User: What surface does this nanobody cover on the Enterococcus molybdopterin synthase sulfur carrier subunit?

Target: MKVTVKLFGPLREQITDEAVCILTEKVDRKIILQAMQKAYPLYTKEIASCSTAVDQCFVDEIPVVITAASEIALIPPVSGG

Starting nanobody: QVQLQESGGGLVQAGDSLRLSCTTSGSTSSILASGWFRQAPGEEREFGASISRGGSTSYADSVKGRFTISRDNAKNTVYLQMNSLKAEDTAVYYCAALARVGPGPPDLDNYWGQGTQVTVSS

In silico complex, binder last:
């Protein structure tokens, strides 16, 4: 399904505020980051360093179910580049 | 539409340097970032280096310190300076660009060149 992913920090500054990518209905951090790296391969390294959130809750290894209305975010690291 | 043309590949010996060029044509003002990927036989294409419109650069760990990406906006050309080449650097090198393809946000697409062969012999 097509979803909107909110971008922050260097990704926001260099690409856009909001990106569109295609995700499965069930996602974890790895699935979200891999979809974003496929969409923006020139930002592979910057994307790999991000945390992921769905509806303001961090998502890591435990999958969550999303809809087209879900709020997905890539959050760059606070203390490292 | 954006078109990319690589040049500068060839056969060199380990320890040599080589400079790749990527000339961009078409809607060049729509480009947000450019970069280089490489693909060795039997492997997936891997990220090498990137440069954003604002000049920010990024490198894969395997090439950092040996490769330098740069851009000449007047010539619509992106360069990859490859120093201290190793046999492991043997690959087809692809230029890539991320560009805006429409008026709506975000309407972005990736463009790829045809590739140029770099072969590093010992």

Reply: It covers the target's A39 to E46, a loop and its flanking helix ends, plus a neighboring stretch from Q14 to V20. Numbering runs sequentially along each chain, without an antibody scheme. All structures and outcomes here are computed, not measured.

User: Which binds more strongly, the starting nanobody or its S52Y variant?

Reply: The variant is predicted to be stronger and becomes the working design. In CDR2, serine only grazes the target's Q14 and Y43. Tyrosine rests against both and E46, and hydrogen-bonds to E46 and the L42 backbone, probably benefiting from its reach.

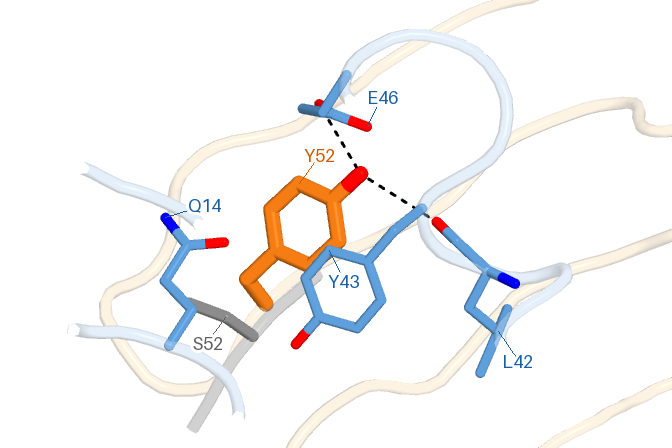
S52Y beside target Q14, L42, Y43 and E46, with the old side chain gray, the new orange and target residues blue. The close-ups each come from a single predicted structure, whose polar contacts are dashed; the discussion ignores those that don't recur across predictions.

User: Is S34V bad news for binding?

Reply: It is neutral in the prediction, so S34 stays. Either side chain at this CDR1 position merely brushes target L42.

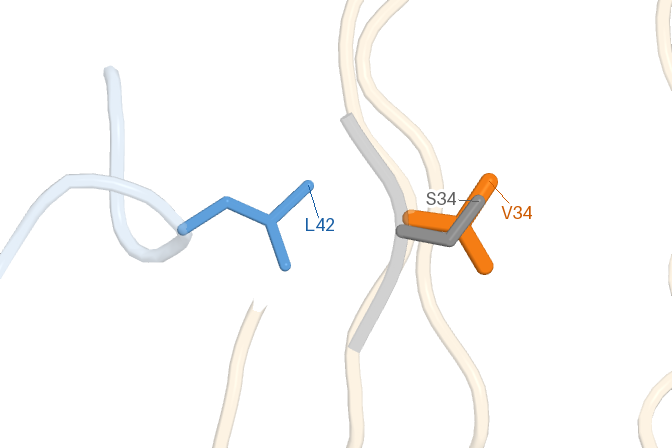
S34V beside target L42.

User: Does G35M tighten or loosen binding?

Reply: It loosens predicted binding sharply and is dropped. This CDR1 glycine lies at the edge of target L42. Methionine yields no reliable binding pose, perhaps for lack of room.

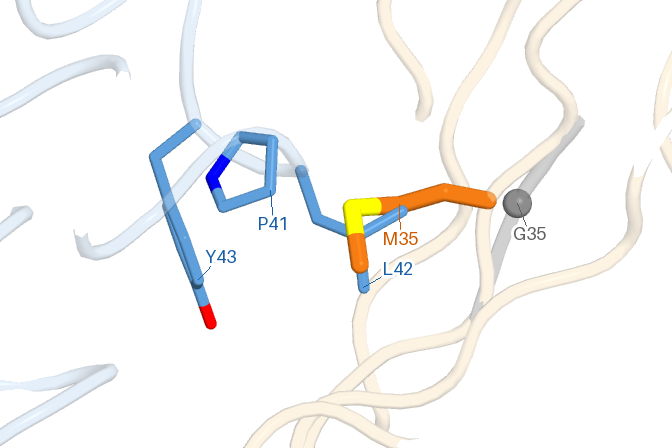
G35M overlaid on the earlier pose, with target P41, L42 and Y43.

User: Is binding diminished with Y52L?

Reply: Yes, predicted binding falls, so Y52 stays. Leucine keeps only the contact with target Y43. Lacking a hydroxyl, it cannot replace tyrosine's hydrogen bonds, a likely cost.

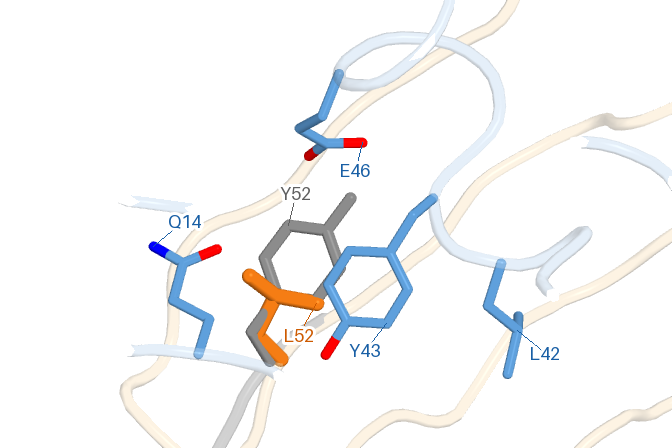
Y52L with target Q14, L42, Y43 and E46.

User: Does the binder attach better after S58R/A96W?

Reply: No, it is predicted to attach far less well, and both are discarded. S58 in CDR2 hydrogen-bonds to target E46, while A96 in CDR3 grazes target L42. The variant has no dependable pose, and either bulky replacement could be responsible.

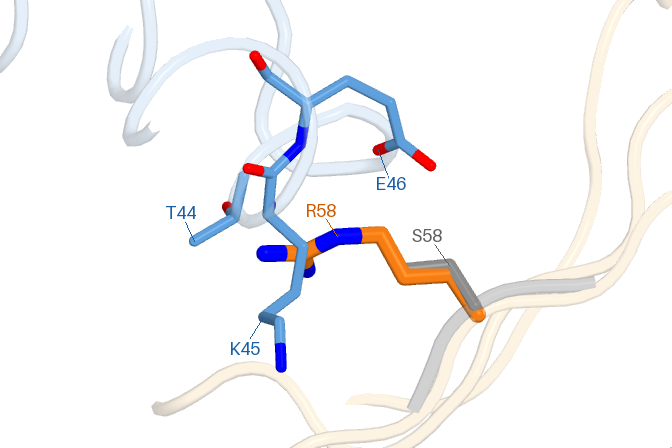
S58R overlaid on the earlier pose, with target T44, K45 and E46.

User: How does S50N rank against the working design?

Reply: The working design is predicted to bind more strongly and stays. S50 in CDR2 nestles against target L42 and hydrogen-bonds to its backbone. Asparagine keeps the bond but loses the close fit, and binder Y52 loses its own bond to that backbone.

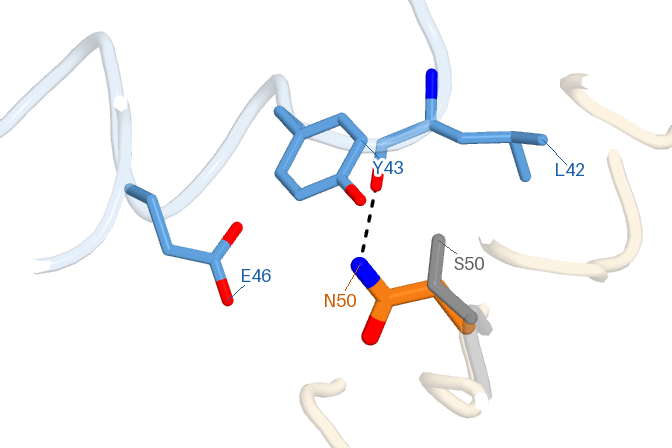
S50N with target L42, Y43 and E46.

User: Does N110V hurt binding?

Reply: Yes, modelled binding suffers, so N110 remains. Both side chains at this CDR3 position touch target P41, but only asparagine hydrogen-bonds to the target's A39 backbone, which probably explains the difference.

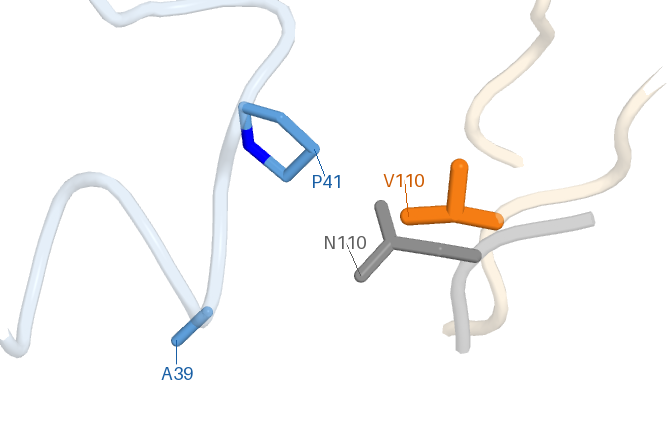
N110V with target A39 and P41.

User: Is binding tighter or looser with R100S?

Reply: Neither, by the prediction, and R100 stays. This CDR3 arginine only skims target I15, so little seems lost when serine makes no lasting contact.

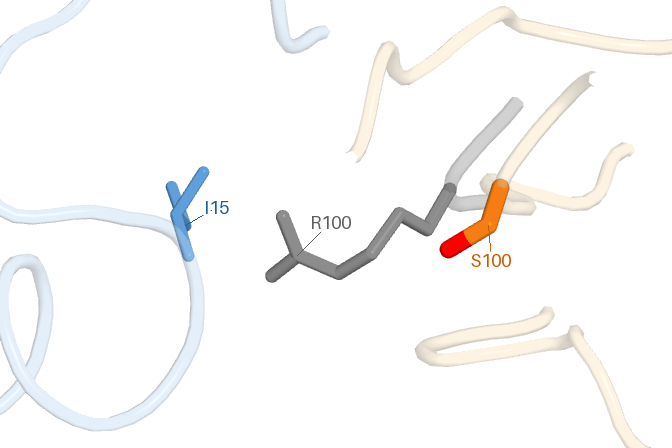
R100S near target I15.

User: Does S50I diminish binding?

Reply: Yes, greatly in the model, so it is rejected. Isoleucine lies against target L42 and Y43, but the hydrogen bonds from binder positions 50 and 52 to the L42 backbone both vanish. Hydrophobic contact seems a poor substitute.

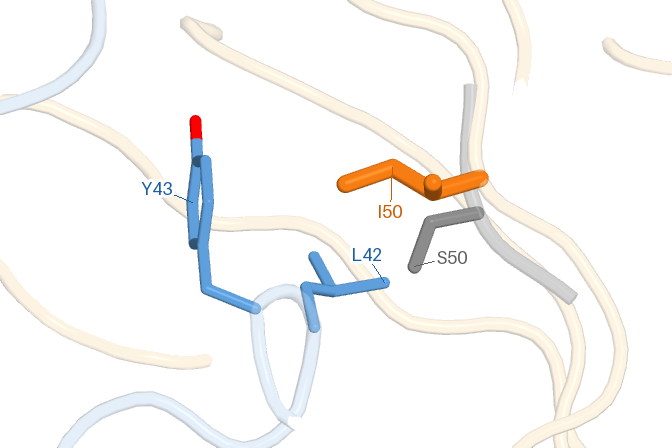
S50I with target L42 and Y43.

User: Does S50V/P106Y improve attachment?

Reply: No, predicted attachment weakens, and neither is kept. In CDR3, proline touches target V20; tyrosine adds A19 and a hydrogen bond to E18. Valine still meets target L42, but the same two bonds to its backbone disappear, possibly outweighing those gains.

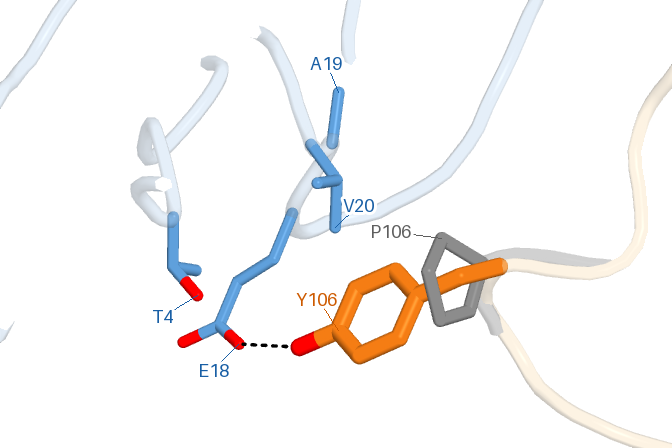
P106Y with target T4, E18, A19 and V20.

User: Which is stronger, S50R or the working design?

Reply: S50R is predicted to be stronger and joins Y52 in the working design. Arginine preserves serine's contacts with target L42, lies along Y43, hydrogen-bonds to Q14 and forms a salt bridge with E46. Its long, charged side chain seems to tie both target stretches together, although binder Y52 loses its hold on L42 and Y43.

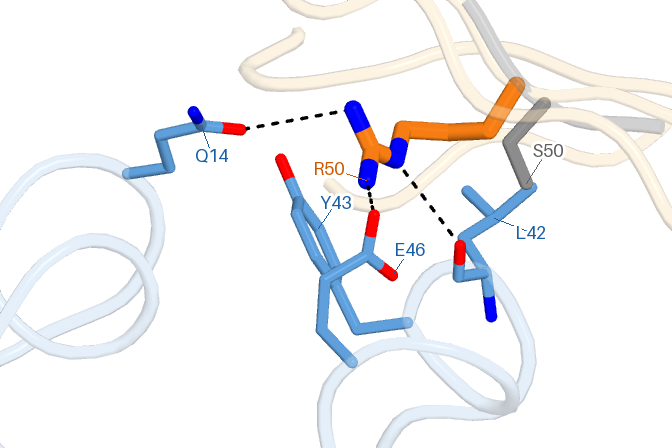
S50R with target Q14, L42, Y43 and E46.

User: Is R50F/Y59K bad for binding?

Reply: Yes, predicted binding drops steeply, and both are discarded. Phenylalanine touches target L42 but makes none of arginine's polar bonds. In CDR2, Y59 has a backbone hydrogen bond to target K45, which lysine hardly contacts. Either loss could contribute.

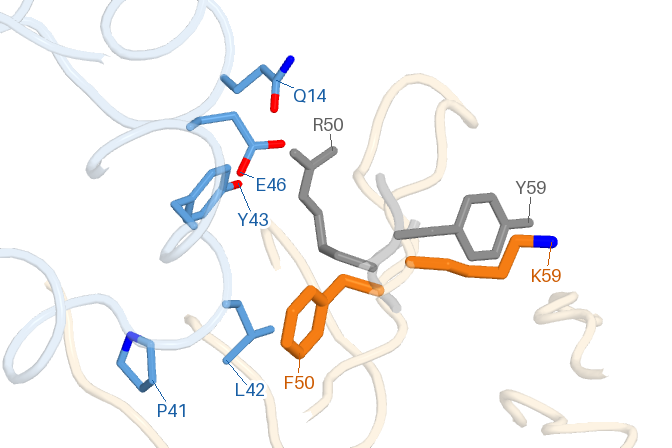
R50F/Y59K with target Q14, P41, L42, Y43 and E46.

User: Does A97W/P106N tighten or loosen the grip?

Reply: It loosens it in the model, so neither stays. Tryptophan in CDR3 grazes target L42 just as alanine does. Asparagine keeps proline's contact with target V20, adding A19 and a hydrogen bond to the E18 backbone. Binder L98 leaves target I15, but the contacts offer no clear explanation.

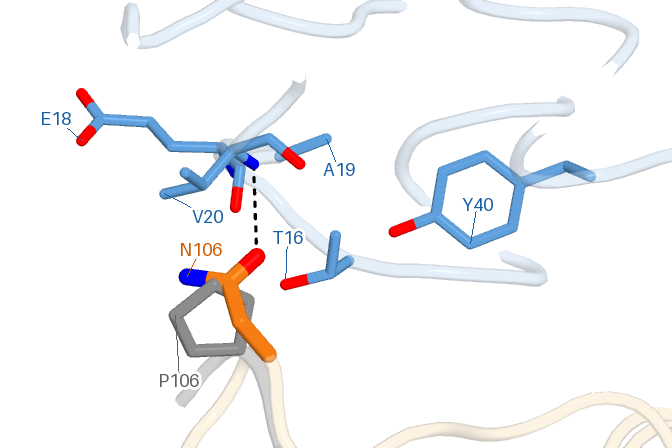
P106N with target T16, E18, A19, V20 and Y40.

User: Is binding diminished with R50K?

Reply: Yes, predicted binding is much weaker, so R50 stays. Lysine retains the target's E46 salt bridge and L42 backbone bond but misses Q14 and Y43. Binder S56 and S58 also lose hydrogen bonds to target Q14 and E46, respectively. Charge alone seems insufficient without arginine's broad, multiply bonding tip.

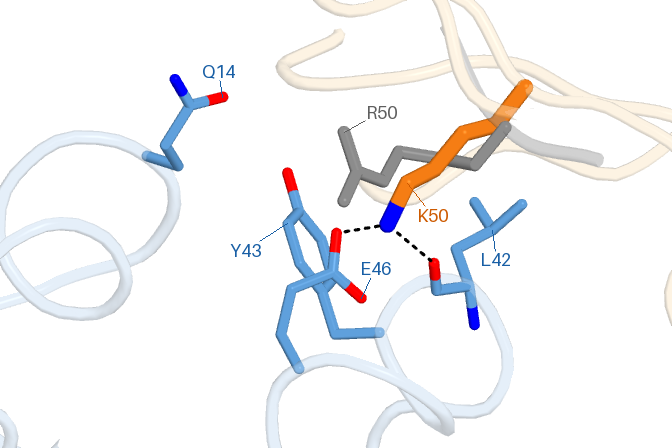
R50K with target Q14, L42, Y43 and E46.

User: Does the binder attach better after Y52S/P106G?

Reply: Yes, it is predicted to, and both enter the working design. Beside R50, tyrosine only leans on target Q14, whereas serine also hydrogen-bonds to Q14 and Y43. Glycine largely gives up proline's contact with target V20, while binder R100 gains a hydrogen bond to target T16 and binder P105 meets E18. Loop flexibility may help, but neither mutation can be credited alone.

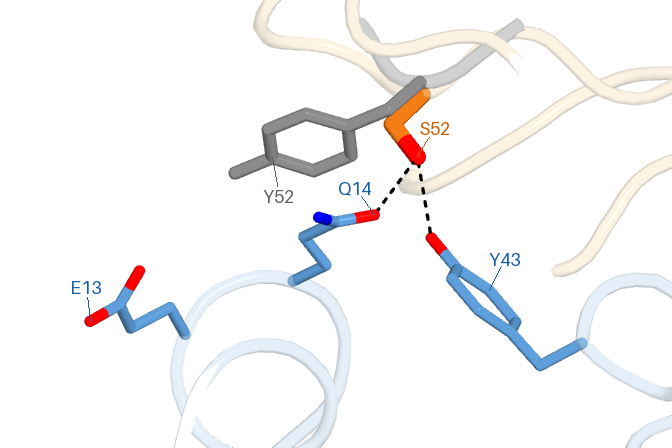
Y52S with target E13, Q14 and Y43.

User: How does L32F/S52H compare with the working design?

Reply: The working design is stronger in the prediction and stays. L32 in CDR1 sits against target I15; phenylalanine loses that and only brushes Q14. Histidine trades serine's hydrogen bonds to target Q14 and Y43 for one to the Q14 backbone. Either could matter.

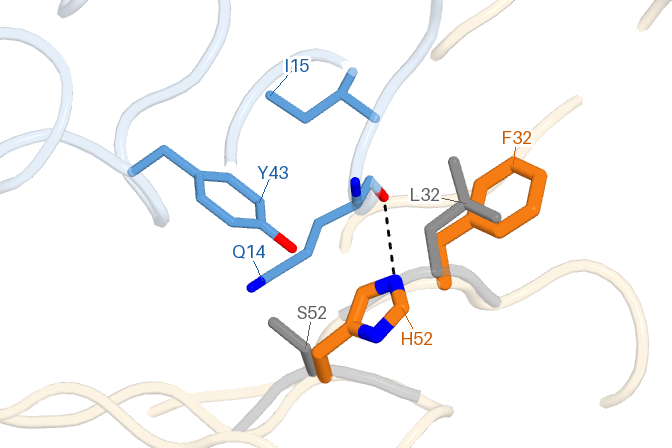
L32F/S52H with target Q14, I15 and Y43.

User: Is G35R bad news?

Reply: Yes, predicted binding suffers badly, and G35 remains. As with methionine, no trustworthy pose emerges, suggesting that long side chains cannot fit beside target L42.

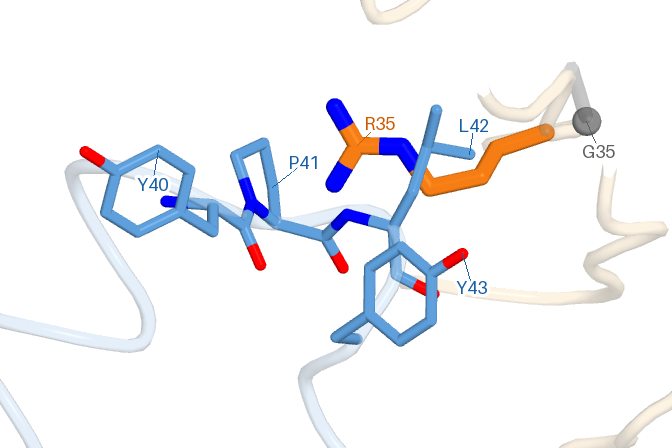
G35R overlaid on the earlier pose, with target Y40, P41, L42 and Y43.

User: Is binding tightened or loosened by Y59E/R100Y?

Reply: Loosened, according to the model, so neither is kept. Glutamate preserves the backbone bond to target K45 but gains no salt bridge. Tyrosine gives up arginine's hydrogen bond to target T16 and only skims I15. That loss may matter, though the two effects cannot be separated.

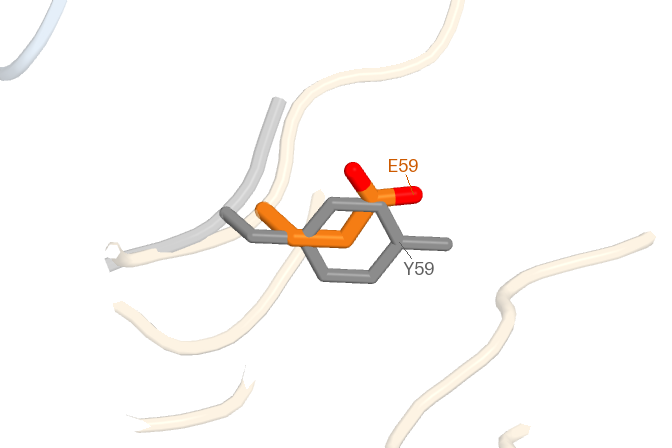
Y59E, with no target residue close enough to draw.

User: Which design is best overall, and what does this target want?

Reply: The best carries S50R/P106G, with position 52 back at serine, and is predicted to bind far better than the start.

Final nanobody: QVQLQESGGGLVQAGDSLRLSCTTSGSTSSILASGWFRQAPGEEREFGARISRGGSTSYADSVKGRFTISRDNAKNTVYLQMNSLKAEDTAVYYCAALARVGPGPGDLDNYWGQGTQVTVSS

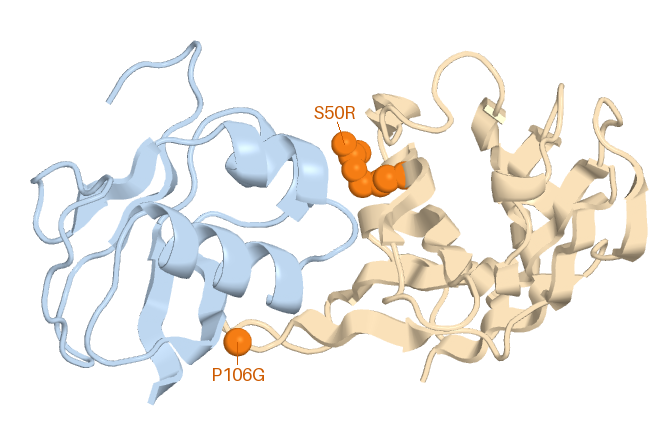
The final complex, with the target pale blue, the binder pale orange and side chains that differ from the start as orange spheres.

The predictions favor arginine at binder position 50, linking target Q14, L42, Y43 and E46. Around it they favor hydrogen-bonding side chains: S52 toward target Q14 and Y43, S58 toward E46, and N110 toward the A39 backbone. The binder's framework F37, F47 and W112, untested here, cover the target's hydrophobic P41 and L42, while its L32, L98 and L108 supply nonpolar contact around target I15 and Y40. Glycine at binder 106 is favored together with S52.

In the binder, the predictions argue against long side chains at 35, hydrophobic residues, asparagine or lysine at 50, and valine at 110. Bulky replacements near target L42 also look risky, though those at 96 and 97 appear only alongside other mutations.